Sequence variants of a minibinder against a DUF2384 protein

The target was a DUF2384 domain-containing protein from Bacteroidota.

Target sequence: MADGLIQEIRDKWLQIIAFVEERFDKKPDLNAILFLIGVRELGELRDTPFSKEEKVHLMHIATCKILSYSGYYEHVGSDQNGWPAWENIIPLPNLGYLEQENLMRQHIVEYFEYEEIIQFH

Starting binder sequence: MTLKEYLETLTDDELKDTLAFMRLQSIIFQKPGPEAAEKAYKESLKYVESLSREELIEAIEEAKS

Folding the sequences together gives this model.
């Protein structure tokens, strides 16, 4: 039962990677996918590149959005720049680097499912 | 191409960005809000800026191991 879910998440993750690679002509890493989610959550049309600080903020917004599915964060409006604002509701688990990646991948898969961005096989 | 061989092709700035972004994941996990995450990230950038090219490559390899 748990093995089937782990395999299902892995298969969907690979489909996400392929989907993004096809559109951007480059295999994305985890941070690239978080950045793209953040840009999508912002919804702002932009002609100029984001600064490093803006990219960090967008990745944080993405992290909040995807982890909100498990109750870690709650959307509380917009900040002074009009960007989505989030509040941490419960502490994140104390995980090592690889376990953090796994948790993030699980919730990114949920994001692509809930937002209906791709049709998984 | 090995990870080390690939990293040897990057500029110092690209190596610094790579390591800083890898550390950002852990920062976000430890900080509840964007201001705290941005502050911790700025401090992490100062640390990353202090590393030699060899130290940057070693740190990236260790984090991915």
């Amino acid at each position: 039962m748990a093995d089937g879910l782990i395999q299902e998440i892995r298969d969907k993750w690979l489909q996400i990677i392929a989907f993004v690679e096809e559109r951007f002509d480059k295999k994305p890493d985890l941070n690239a996918i978080l950045f793209l989610i953040g840009v999508r959550e912002l919804g702002e049309l932009r002609d100029t590149p984001f600064s490093k600080e803006e990219k960090v903020h967008l990745m944080h917004i993405a992290t909040c959005k995807i982890l909100s599915y498990s109750g870690y964060y709650e959307h509380v409006g917009s900040d002074q720049n009009g960007w989505p604002a989030w509040e941490n509701i419960i502490p994140l688990p104390n995980l090592g680097y690889l376990e953090q990646e796994n948790l993030m991948r699980q919730h990114i898969v949920e994001y692509f499912e809930y937002e209906e961005i791709i049709q998984f096989h | 191409m090995t990870l080390k061989e690939y990293l040897e092709t990057l500029t110092d700035d690209e190596l610094k960005d790579t390591l800083a972004f890898m550390r950002l994941q852990s920062i976000i996990f430890q900080k509840p809000g964007p201001e705290a995450a941005e502050k911790a990230y700025k401090e992490s950038l100062k640390y990353v800026e202090s590393l030699s090219r060899e130290e940057l490559i070693e740190a990236i390899e260790e984090a991915k191991s």

All structures and changes in binding described here were predicted, not measured.

1. The first variant was I28T+S65Y. In the starting binder, Ile28 of helix 2 lay against target His60 and Thr63, while the terminal Ser65 had no lasting contact. Introducing the pair gave a predicted decline in binding, so the starting design remained the current lead. The variant could not be placed reliably on the target, leaving no contacts to explain the result or separate the mutations.

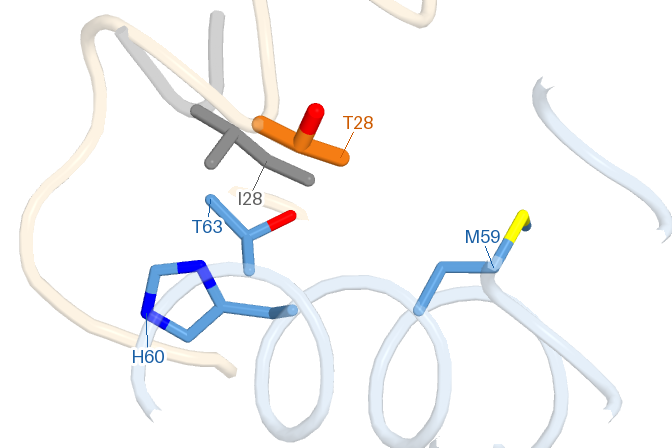
I28T near target Met59, His60 and Thr63, with the old side chain gray, the new one orange and target residues blue. Only one of the repeated predictions is pictured each time, with dashes for its possible hydrogen bonds; the description keeps to bonds found in a majority of the models.

2. Q25A shortened a helix 2 glutamine that touched target Tyr97, Gln100 and Glu101, with hydrogen bonds to Gln100 and the Tyr97 backbone. As far as predicted binding went, the mutation was detrimental. No dependable binding position emerged, but alanine presumably lacked both the reach and the polar group for those interactions.

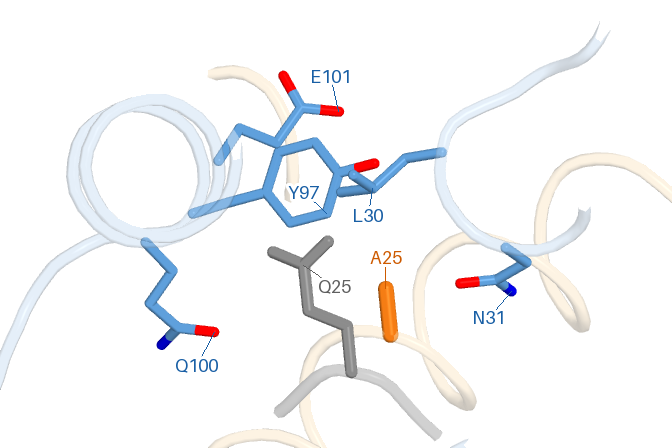
Q25A with target Tyr97, Gln100 and Glu101.

3. L45E replaced a helix 3 leucine that had no consistent partner on the target. In this variant, the binder's modelled hold was stronger, and it became the current lead. Glu45 formed a salt bridge with target Lys52, suggesting that a complementary charge had put an idle position to work.

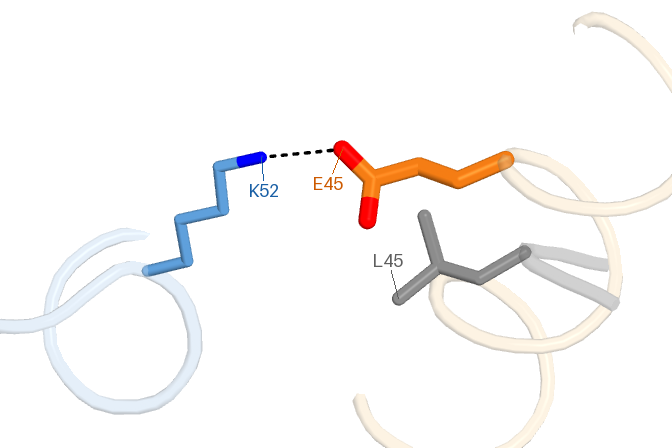
L45E beside target Lys52.

4. P34S changed a helix 3 proline that rested against target His57. The variant was predicted to be a worse binder than the current lead. Binder Ser34 and Glu38 both gained hydrogen bonds to His57, but the salt bridge from binder Lys42 to target Glu53 disappeared. The new bonds may not have made up for losing the proline ring.

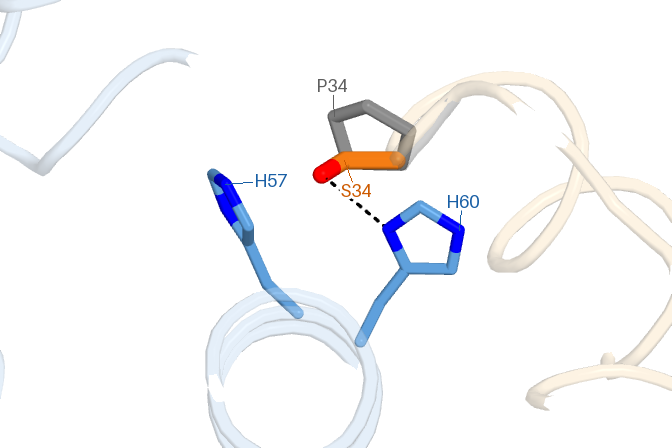
P34S with target His57 and His60.

5. K31N altered the loop between helices 2 and 3, where the lysine's backbone hydrogen-bonded to target His60. Following the mutation, the complex was computed to be less stable. Asn31 only grazed His60, which bonded to the backbone of binder Pro32 instead, and binder Gln25 lost its hydrogen bond to target Tyr97. A shift in the loop may have disturbed helix 2.

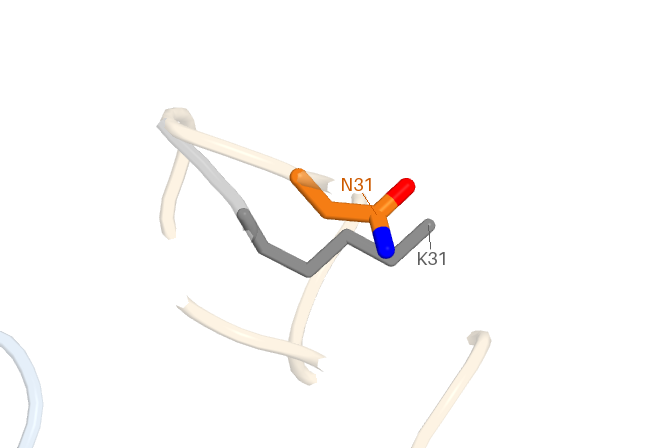
K31N, with no target residue near enough to be drawn.

6. P34H exchanged the proline next to target His57 for histidine. Introducing it gave a large improvement in predicted binding, and the variant became the current lead. His34 lay against both His57 and His60 of the target, and binder Glu45 added contact with target Lys52. Since serine had fared worse than proline, a ring able to meet these histidines seemed more useful than a small polar group.

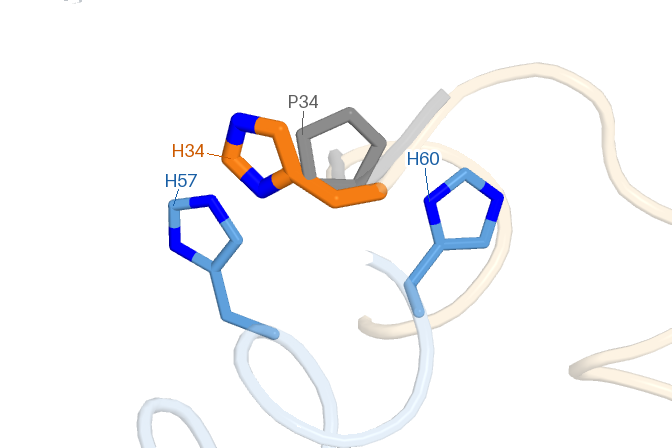
P34H with target His57 and His60.

7. I28L+E38I changed binder Ile28, which touched target Met59, His60 and Thr63, and Glu38 in helix 3, which touched target Val56. For predicted binding, the pair was beneficial, and both mutations were carried forward. Leu28 kept the Met59 and His60 contacts, while Ile38 met target Glu53 and Val56. Removing a negative charge near Glu53 plausibly helped, as might a nonpolar neighbor for Val56, but neither mutation was tested alone.

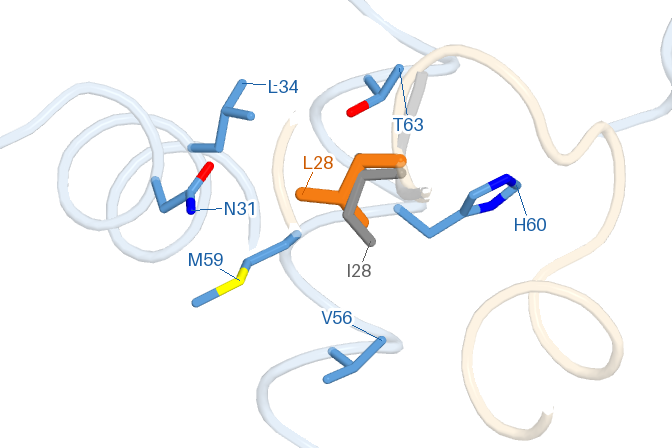
I28L among target Val56, Met59, His60 and Thr63.

8. F21W enlarged a helix 2 phenylalanine that contacted target Asp29, Leu30 and Asn31 and made a backbone hydrogen bond to Asn31. In this variant, the binder's predicted hold was weaker than that of the current lead. Trp21 kept the Asn31 interactions and reached target Met59, but left Asp29 and Leu30. The larger ring probably fitted this partly polar patch less well.

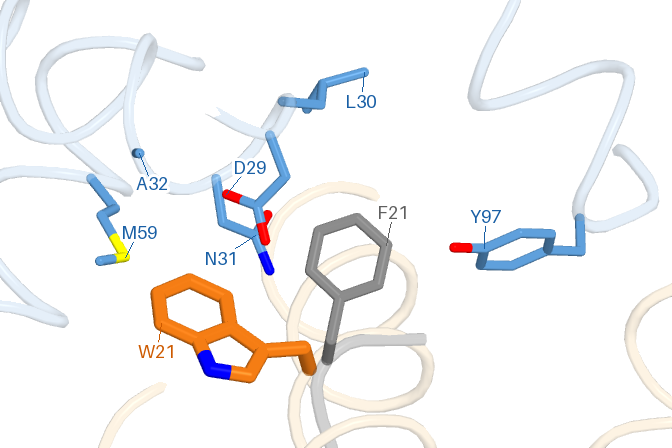
F21W with target Asp29, Leu30, Asn31 and Met59.

9. G33R placed a long, charged side chain on a loop glycine that only brushed target His60. The variant was predicted to be about as good a binder as the current lead and was not kept. Arg33 made similarly marginal contact, so its charge apparently found no partner.

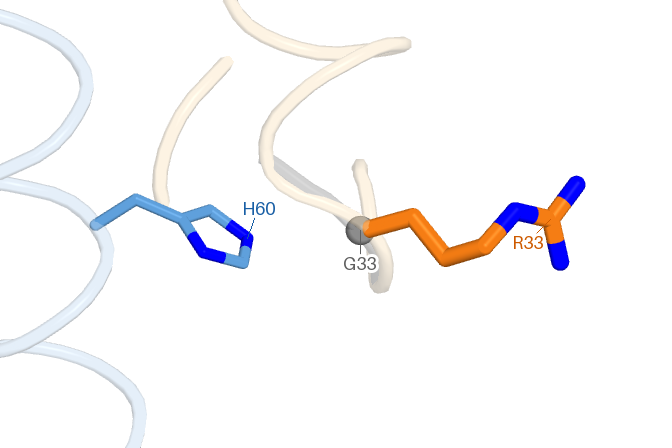
G33R near target His60.

10. M22R+F29Y changed two helix 2 residues. Met22 touched target Tyr97, and Phe29 sat among target Leu67, Pro93, Leu95, Gln100, Leu103 and Met104. Following these mutations, the modelled complex was less stable. Arg22 hydrogen-bonded to Tyr97 and Tyr29 to the Pro93 backbone, but the ring lost Leu67 and Met104 while gaining target Leu92, and binder Ser26 lost its bond to Gln100. A hydroxyl may have been awkward in this largely hydrophobic pocket, although Arg22 could also have been responsible.

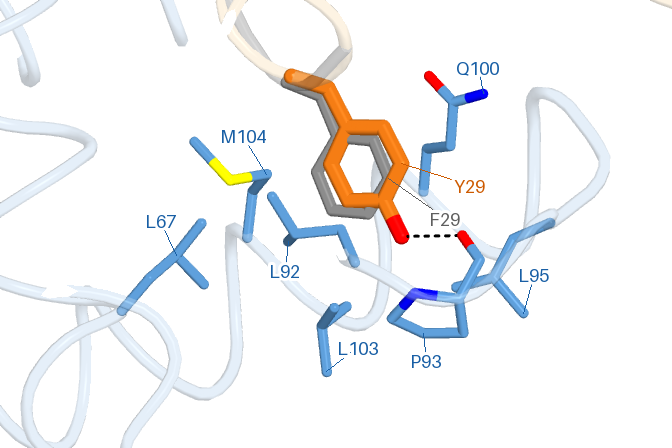
F29Y among target Leu67, Leu92, Pro93, Leu95, Gln100, Leu103 and Met104.

11. F21R+G33S replaced the phenylalanine beside target Asp29, Leu30 and Asn31 and the glycine at the edge of target His60. Introducing both gave an improvement in predicted binding, making this the current lead. Arg21 formed a salt bridge with Asp29 and kept the backbone bond to Asn31, whereas Ser33 hardly engaged the target. Binder Gln25, Lys31 and His34 gained hydrogen bonds to target Glu101, Tyr73 and His57, respectively. The charge pair was the simplest explanation, but an effect of serine on the loop could not be excluded.

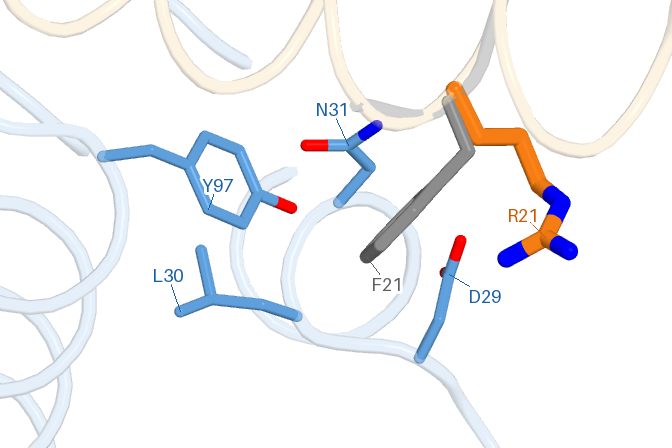
F21R with target Asp29, Leu30, Asn31 and Tyr97.

12. R21K+H34P changed the arginine paired with target Asp29 and the histidine contacting target His57 and His60. As far as computed binding went, the combination was roughly neutral, and the current lead stayed. Lys21 preserved the salt bridge, suggesting that either positive residue could serve, while Pro34 touched only His57. The contacts did not explain why giving up histidine cost so little after its large benefit in variant 6.

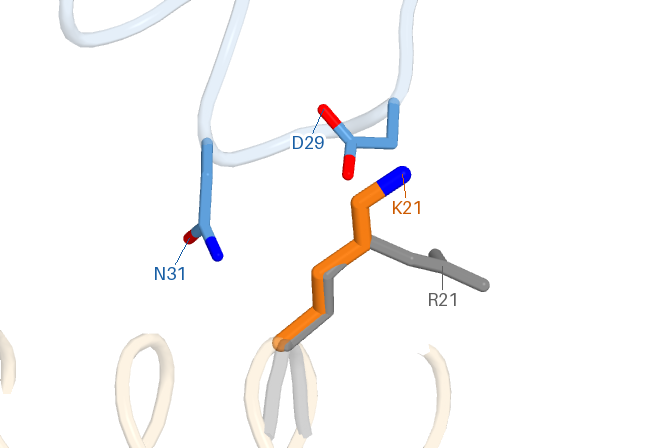
R21K beside target Asp29 and Asn31.

13. Q25D+Y41I altered binder Gln25, which touched target Leu30 and hydrogen-bonded to Tyr97 and Glu101, and Tyr41 of helix 3, which lay against target Lys52 and Val56. In this variant, the binder's expected hold was weaker. Asp25 lost the Glu101 bond, and Ile41 retained only Val56. A shorter, negative side chain near Glu101 was probably unfavorable, consistent with the cost of shortening Gln25 to alanine, though the lost Lys52 contact may also have mattered.

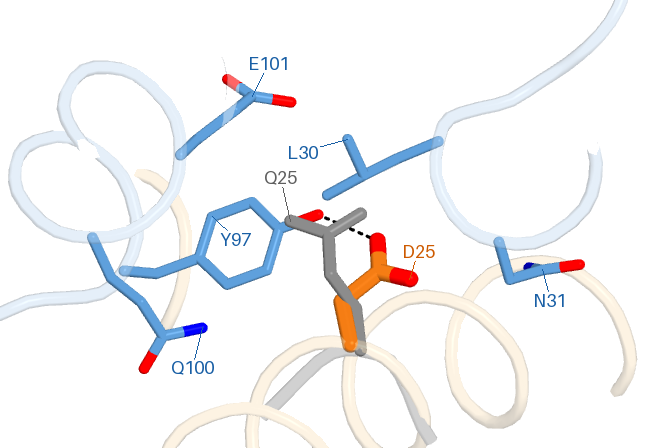
Q25D with target Leu30, Tyr97, Gln100 and Glu101.

14. L24F+S33Q changed Leu24 of helix 2, nestled against target Asn31, Val56 and Met59, and the loop serine that skimmed target His60. The variant was a worse predicted binder than the current lead. Both new residues kept the same partners, yet the hydrogen bonds gained in variant 11 were lost. The added bulk at either position may have nudged the binder out of alignment.

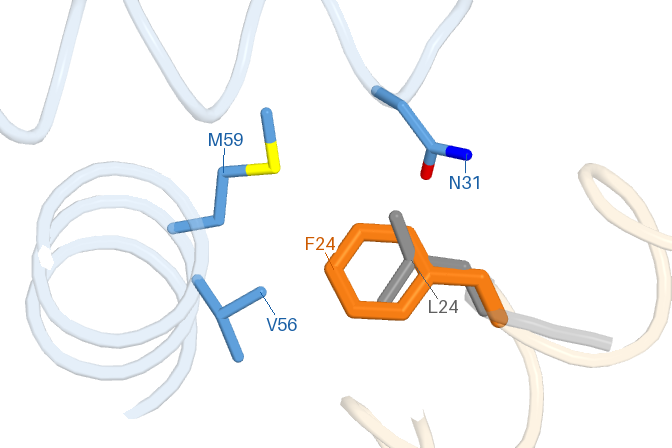
L24F with target Asn31, Val56 and Met59.

15. P32G+H34P replaced the loop proline touching target Asn88 and the histidine against target His57 and His60. Following the pair, the complex was predicted to be about equally stable, and the current lead was retained. Gly32 had only faint contacts, and Pro34 again met just His57. The advantage of histidine may have depended on the surrounding sequence, or the accompanying mutations may have offset its loss.

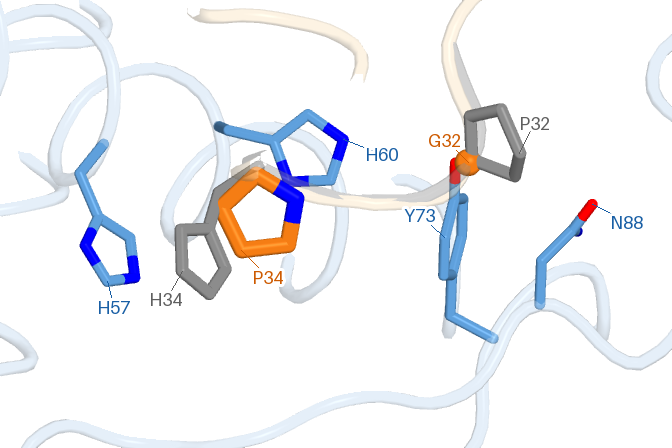
P32G+H34P with target His57, His60, Tyr73 and Asn88.

16. K42G removed a helix 3 side chain that formed a salt bridge with target Glu53. Introducing it gave no appreciable shift in predicted binding, and it was not adopted. Gly42 had no persistent target contact, so the bridge seemed dispensable in this setting, perhaps because water competes well for surface charges.

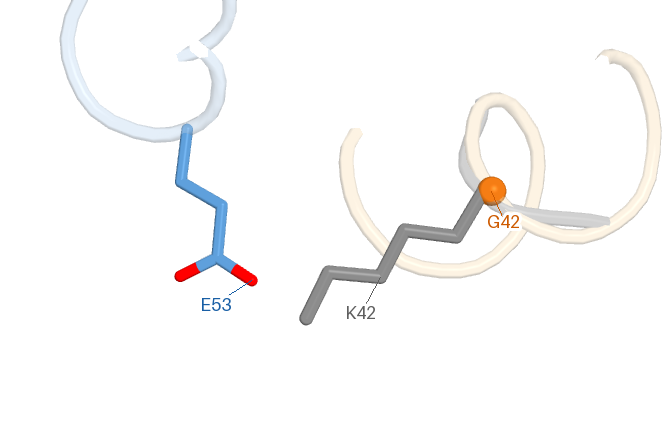
K42G near target Glu53.

The best design overall was variant 11, which carried F21R+I28L+G33S+P34H+E38I+L45E. It was predicted to bind far better than the starting design, and its interface was modelled with confidence.

Final binder sequence: MTLKEYLETLTDDELKDTLARMRLQSILFQKPSHEAAIKAYKESEKYVESLSREELIEAIEEAKS

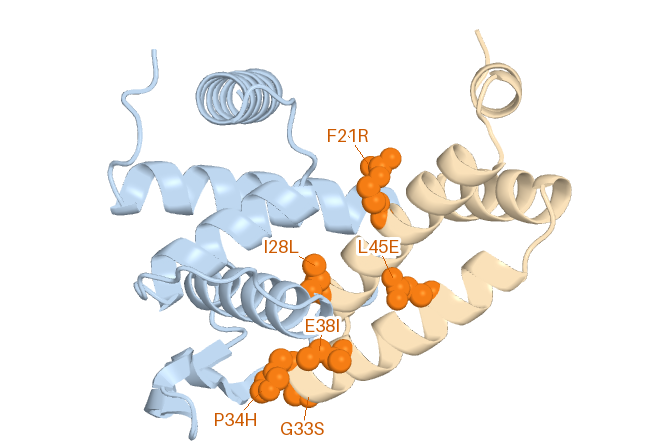
The whole final complex, with the target pale blue, the binder pale orange and side chains that differ from the start as orange spheres.

Along binder helix 2, the predictions favored a nonpolar center with polar residues beside it. Phe29 occupied the pocket formed by target Leu67, Leu92, Leu95, Leu103 and Met104, while Leu24 and Leu28 flanked target Met59. Gln25 supplied a long, neutral amide for target Tyr97 and Glu101, and Ser26 bonded to target Gln100. At binder position 21, arginine or lysine complemented target Asp29, although each was tested only alongside another mutation.

In the binder's loop and helix 3, the predictions favored keeping Lys31, whose backbone bonded to target His60 and Tyr73, and placing histidine at position 34 against target His57 and His60, with proline tolerated in later combinations. They also favored glutamate at 45 opposite target Lys52 and, on evidence from paired mutations, isoleucine at 38 and tyrosine at 41 around target Val56. Binder positions 32, 33 and 42 appeared more permissive.

The predictions disfavored alanine at binder position 25, asparagine at 31, serine at 34 and tryptophan at 21. Less certainly, because they came in pairs, they argued against a hydroxyl at 28 or 29, an acid at 25 and extra bulk at 24. New hydrogen bonds did not by themselves secure better predicted binding when existing contacts were lost along the way.